The target is a DUF4649 domain-containing protein from Lactobacillaceae.

Target sequence: MMKIYYKADYDKKEVEFEKPSDFVGSLLVDDPELQDGYEVYKVTVAGQEVTEFTGKTMLDLFNYYWKRV

Starting minibinder sequence: SERLERILEAAAHLLIQLFDQLAATFPRFADVTLDYDYALAAAAIFADRLRRGYTAEEIERGLRRLFRRVKGDDPEADAFFDERAEDIRAVFQ

Here is the predicted structure of the unmutated complex.
Amino acid sequence: MMKIYYKADYDKKEVEFEKPSDFVGSLLVDDPELQDGYEVYKVTVAGQEVTEFTGKTMLDLFNYYWKRV
Amino acid sequence: SERLERILEAAAHLLIQLFDQLAATFPRFADVTLDYDYALAAAAIFADRLRRGYTAEEIERGLRRLFRRVKGDDPEADAFFDERAEDIRAVFQ
């Protein structure tokens, strides 16, 4: 279980994926719900915070994970 | 499935070939080549999209989105992919 804590404009939101490859795949469709510019402030995988991720945006998170799935 | 495993292998080789050709054609992309492990990981994402019912056309557009997210928008890269779009789609048939 992957959980992403992000801001859409000024609203804090959360989204879950079964695994990181589902997150990556969700950004490769024609009209993704998650926008590249959304601020990511916390990520957990299997209940553990991913402290190795030091980026700021959804795009940064995509580039962190697409090679790590 | 045997079909999806064949597509996975073909897609990994396709990705290596495409990015090697991009690097050879455009000096600013000299560093985009993929080793086999990265190509296989990326190919697995696209094979899973096919398993979920996405069309070859949707998958080809997804490949362009991957490149754009990694390297940014680039009209010459767009033209490169346009010229090869049919070959790319054929891998996912």

Every structure and binding outcome described here is a computed prediction rather than a measurement.

## Mutant 1

Problem: The starting design is the first incumbent, or best design so far. What happens on changing its arginine 69 to glutamate?

Solution: The substitution is predicted to destabilize the complex severely. From helix 3, Arg69 forms a salt bridge with target Asp36, hydrogen-bonds to the target's Leu27 backbone and lies against its Leu59 and Phe62. The mutant cannot be placed reliably, plausibly because glutamate repels Asp36.

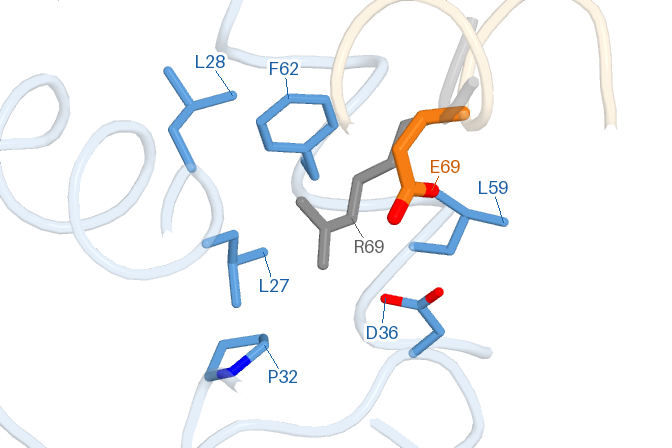
Arginine 69 (gray) to glutamate (orange), with target residues in blue, including Leu27, Asp36, Leu59 and Phe62. These views use one predicted model apiece and draw its polar contacts as dashes; the text follows the consensus of the predictions, so the two can differ.

## Mutant 2

Problem: What follows from changing binder glycine 62 to phenylalanine, in helix 3?

Solution: Binding is predicted to diminish sharply. Gly62 only grazes target Leu28, and the mutant has no dependable bound arrangement. There is probably too little room for a ring.

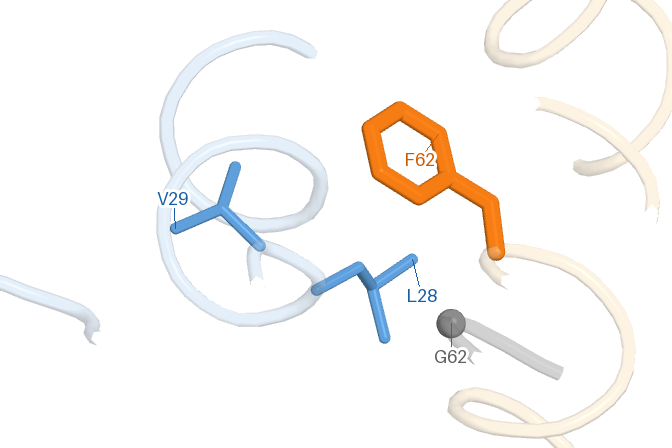
Glycine 62 to phenylalanine, with target Leu28 and Val29.

## Mutant 3

Problem: How does changing binder arginine 49 to threonine, in helix 2, fare?

Solution: It is predicted to destabilize the complex greatly. Arg49 rests against target Gly25, whereas threonine makes no lasting contact. Its branched side chain also suits helices poorly, which may contribute.

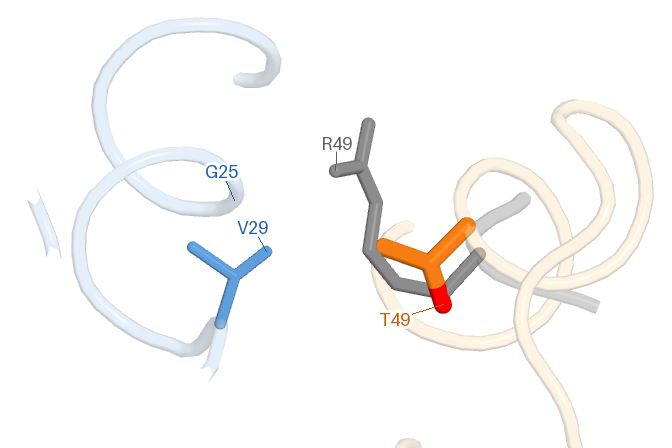
Arginine 49 to threonine, with target Gly25 and Val29.

## Mutant 4

Problem: What about binder arginine 65 to methionine, in helix 3?

Solution: This is predicted to diminish binding greatly. Methionine still touches target Leu28 and Val29, but loses the hydrogen bond to the Val29 backbone and the salt bridge to target Asp30. Nonpolar contact alone appears insufficient here.

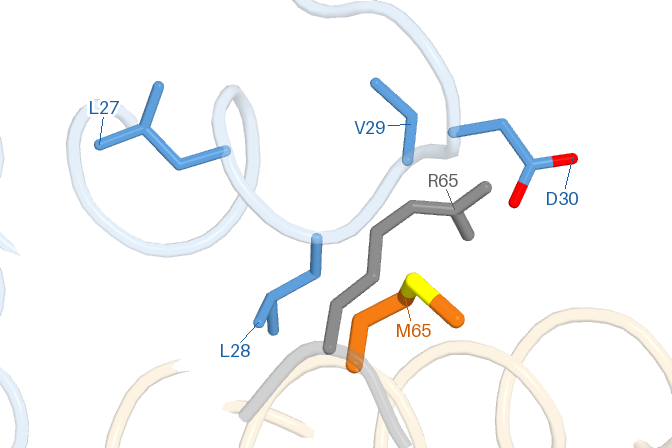
Arginine 65 to methionine, with target Leu27, Leu28, Val29 and Asp30.

## Mutant 5

Problem: What does changing binder arginine 69 to leucine do?

Solution: Leucine is predicted to destabilize the complex. It preserves contact with target Leu59 and Phe62 and the backbone hydrogen bond to target Asn63, but cannot make arginine's polar links to Leu27 and Asp36. The surviving contacts may explain why it costs less than glutamate.

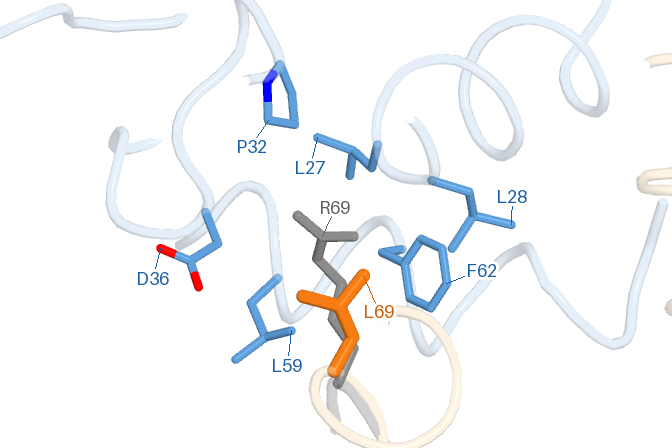
Arginine 69 to leucine, with target Leu27, Asp36, Leu59 and Phe62.

## Mutant 6

Problem: What results from pairing binder alanine 41 to tyrosine with arginine 61 to tyrosine?

Solution: Together they are predicted to diminish binding severely. In the incumbent, Ala41 on helix 2 brushes target Val69, and Arg61 on helix 3 forms a salt bridge with target Asp30. The mutant's placement is uncertain, and neither substitution can be blamed alone.

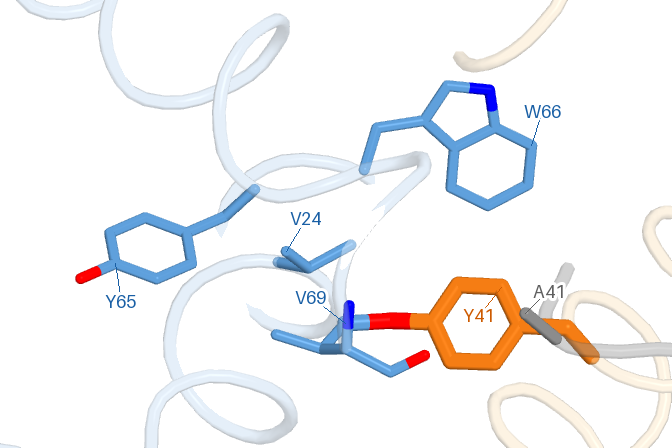
Alanine 41 to tyrosine, with target Val24, Tyr65, Trp66 and Val69.

## Mutant 7

Problem: In a binder loop, what is the effect of tyrosine 54 to lysine?

Solution: The change is predicted to destabilize the complex markedly. Tyr54 leans on target Val29, while lysine finds no stable partner. A broad ring likely covers this nonpolar spot better than a flexible, charged chain.

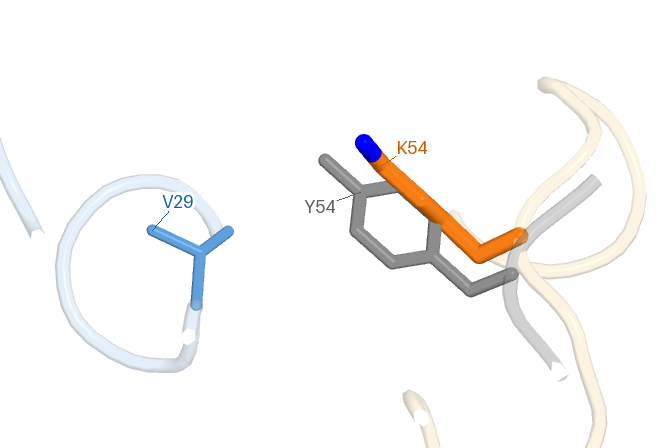
Tyrosine 54 to lysine, with target Val29.

## Mutant 8

Problem: How does the binder respond to arginine 61 to leucine plus arginine 69 to histidine?

Solution: Binding is predicted to diminish steeply, and no trustworthy bound structure emerges. Removing the arginines that pair with target Asp30 and Asp36 is a likely cause, though their shares cannot be separated.

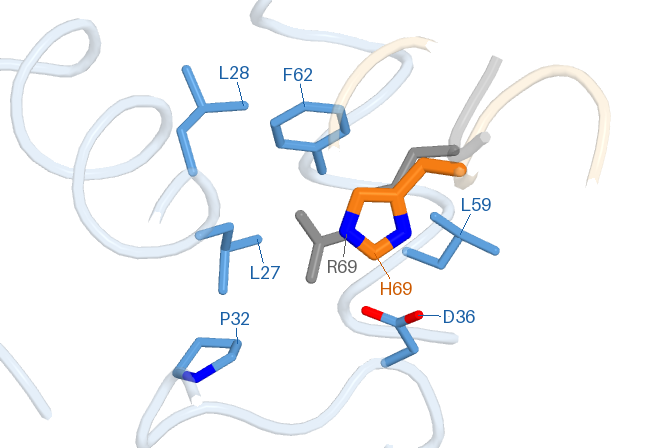
Arginine 69 to histidine, with target Leu27, Asp36, Leu59 and Phe62.

## Mutant 9

Problem: What if binder alanine 42 to isoleucine accompanies arginine 69 to isoleucine?

Solution: The pair is predicted to destabilize the complex. On helix 2, Ile42 meets target Trp66 more fully than alanine does. Ile69 retains target Leu59 and Phe62 but loses the bonds to target Leu27, Asp36 and Asn63. The added nonpolar contact apparently fails to compensate.

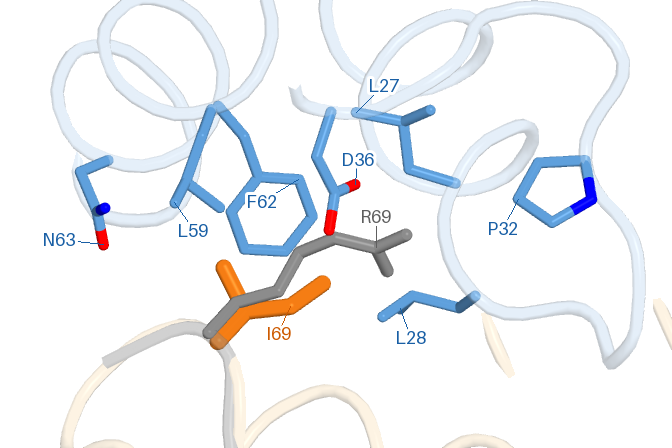
Arginine 69 to isoleucine, with target Leu27, Asp36, Leu59, Phe62 and Asn63.

## Mutant 10

Problem: What comes of changing binder arginine 61 to lysine?

Solution: It is predicted to diminish binding greatly. The positive charge remains, yet the salt bridge with target Asp30 disappears. Arginine's longer reach and forked tip may be necessary. The starting design is still the incumbent.

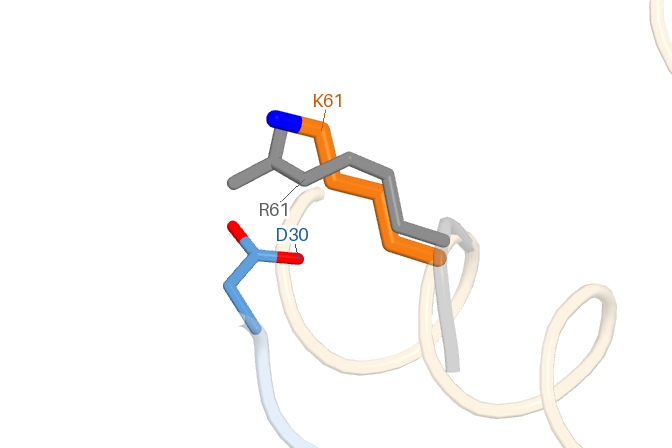
Arginine 61 to lysine, with target Asp30.

## Mutant 11

Problem: How does binder tyrosine 38 to glutamine, in helix 2, compare?

Solution: Glutamine is predicted to stabilize the complex, and this mutant becomes the incumbent. Both side chains lie against target Lys67, so the contacts do not explain the gain.

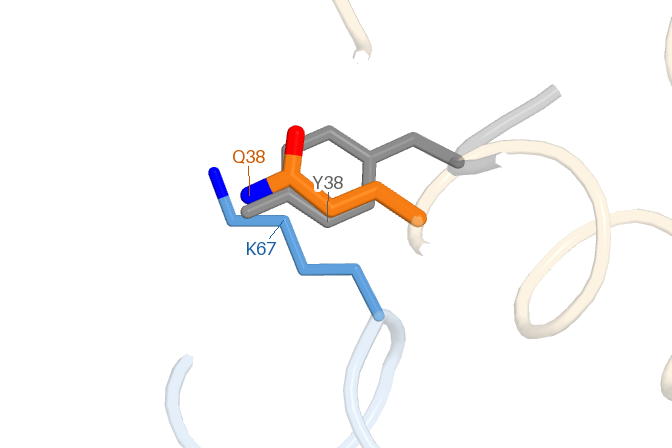
Tyrosine 38 to glutamine, with target Lys67.

## Mutant 12

Problem: In binder helix 1, what do leucine 8 to glutamate and alanine 11 to glycine do together?

Solution: They are predicted to boost binding, and both join the incumbent. Neither position holds a target contact before or after, although binder Arg69 now nestles against its salt-bridge partner, target Asp36. The effect seems indirect and cannot be assigned to either substitution.

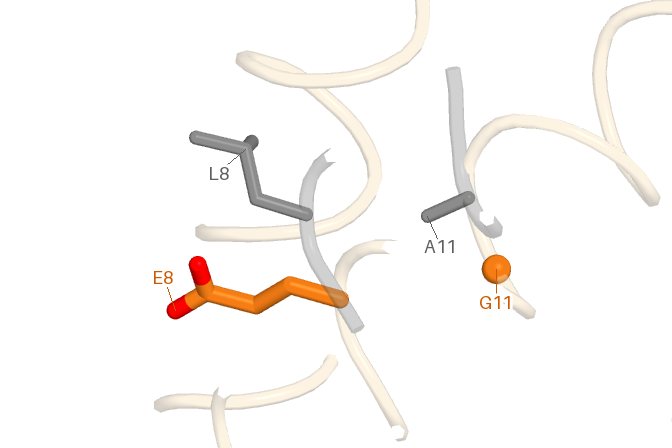
Leucine 8 to glutamate and alanine 11 to glycine, with no target residue near enough to draw.

## Mutant 13

Problem: What happens with binder arginine 49 to leucine?

Solution: The substitution is predicted to stabilize the complex and is carried forward. The incumbent's Arg49 contacts target Val29, while leucine only skims target Gly25 and Val29. Binder Arg52 also loses its salt bridge to target Asp22, so contacts offer no clear explanation. Leucine favors helices more than threonine does, which might account for their different outcomes.

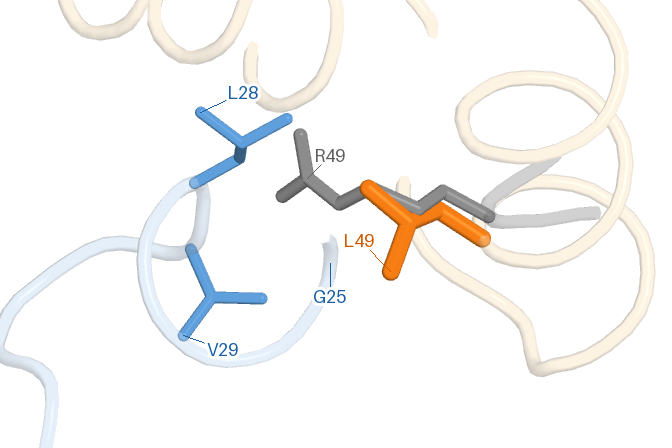
Arginine 49 to leucine, with target Gly25, Leu28 and Val29.

## Mutant 14

Problem: What is the result of binder phenylalanine 19 to serine with valine 70 to leucine?

Solution: This combination is predicted to diminish binding. Phe19 on helix 1 and Val70 on helix 3 both touch target Trp66. Leu70 maintains its contact, but Ser19 does not. Uncovering the tryptophan is a plausible cause, though neither substitution is tested alone.

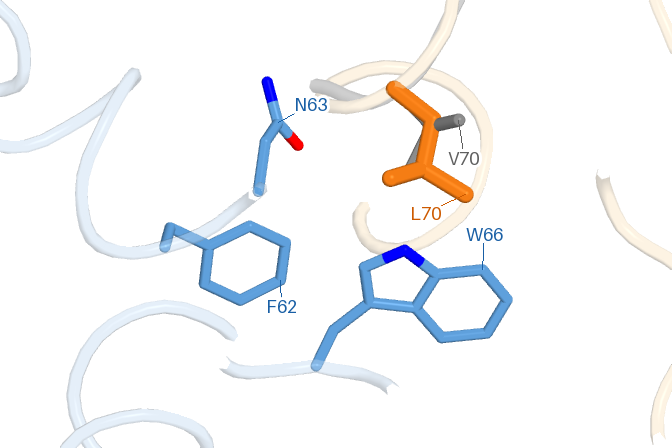
Valine 70 to leucine, with target Phe62, Asn63 and Trp66.

## Mutant 15

Problem: How does binder arginine 52 to glutamine, in helix 2, turn out?

Solution: Predicted binding is essentially unchanged, and the incumbent stays. Arg52 no longer engages target Asp22 in this background, and glutamine adds no contact, so there is probably little to lose.

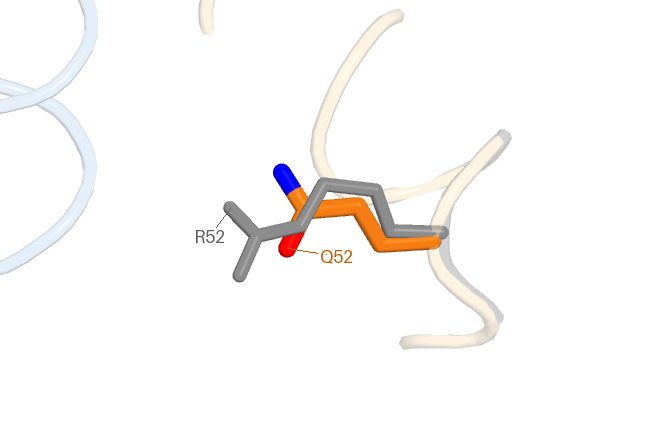
Arginine 52 to glutamine, with no target residue near enough to draw.

## Mutant 16

Problem: What does binder alanine 41 to phenylalanine bring?

Solution: The predicted stability of the complex stays about level, so the substitution is not kept. Alanine touches only target Val69, while the ring also reaches target Ser21, Trp66, Lys67 and Arg68. However, binder Asp31 and Thr33 lose backbone hydrogen bonds to Lys67, and binder Arg65 loses its bond to the target's Val29 backbone. Gains and losses may cancel.

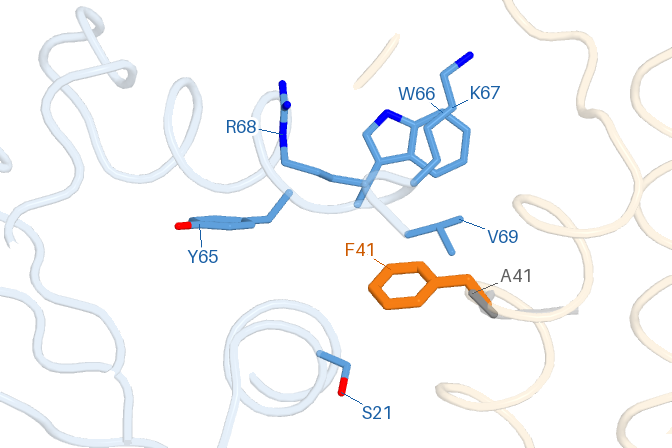
Alanine 41 to phenylalanine, with target Ser21, Trp66, Lys67, Arg68 and Val69.

## What the predictions favor

Mutant 13 is the best design overall and is predicted to boost binding greatly over the start. It carries leucine 8 to glutamate, alanine 11 to glycine, tyrosine 38 to glutamine and arginine 49 to leucine.

Final sequence: SERLERIEEAGAHLLIQLFDQLAATFPRFADVTLDYDQALAAAAIFADLLRRGYTAEEIERGLRRLFRRVKGDDPEADAFFDERAEDIRAVFQ

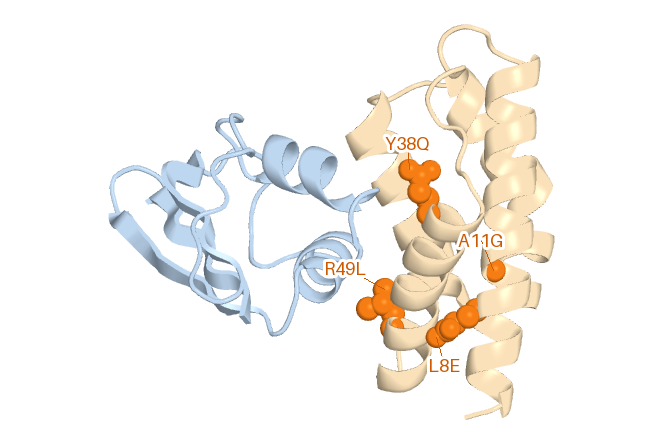
The final complex, with the target pale blue, the binder pale orange and side chains that differ from the start as orange spheres.

The predictions favor arginine at binder positions 61, 65 and 69. The first two pair with target Asp30 and the third with target Asp36, while Arg65 and Arg69 also hydrogen-bond to the target's backbone. Nonpolar contacts accompany them: binder Tyr54 covers target Val29, binder Phe46 and Leu66 meet target Leu28, and binder Phe19, Leu34, Leu66 and Val70 gather around target Trp66. Of these, only Tyr54 is tested alone.

Elsewhere on the binder, the predictions prefer glutamine at 38, leucine at 49, and Glu8 together with Gly11, while a ring at 41 brings no net gain. They argue against a bulky ring at 62, threonine at 49, lysine at 54, and Ser19 combined with Leu70. Most consistently, they disfavor replacing the three arginines, even when lysine at 61 preserves the charge.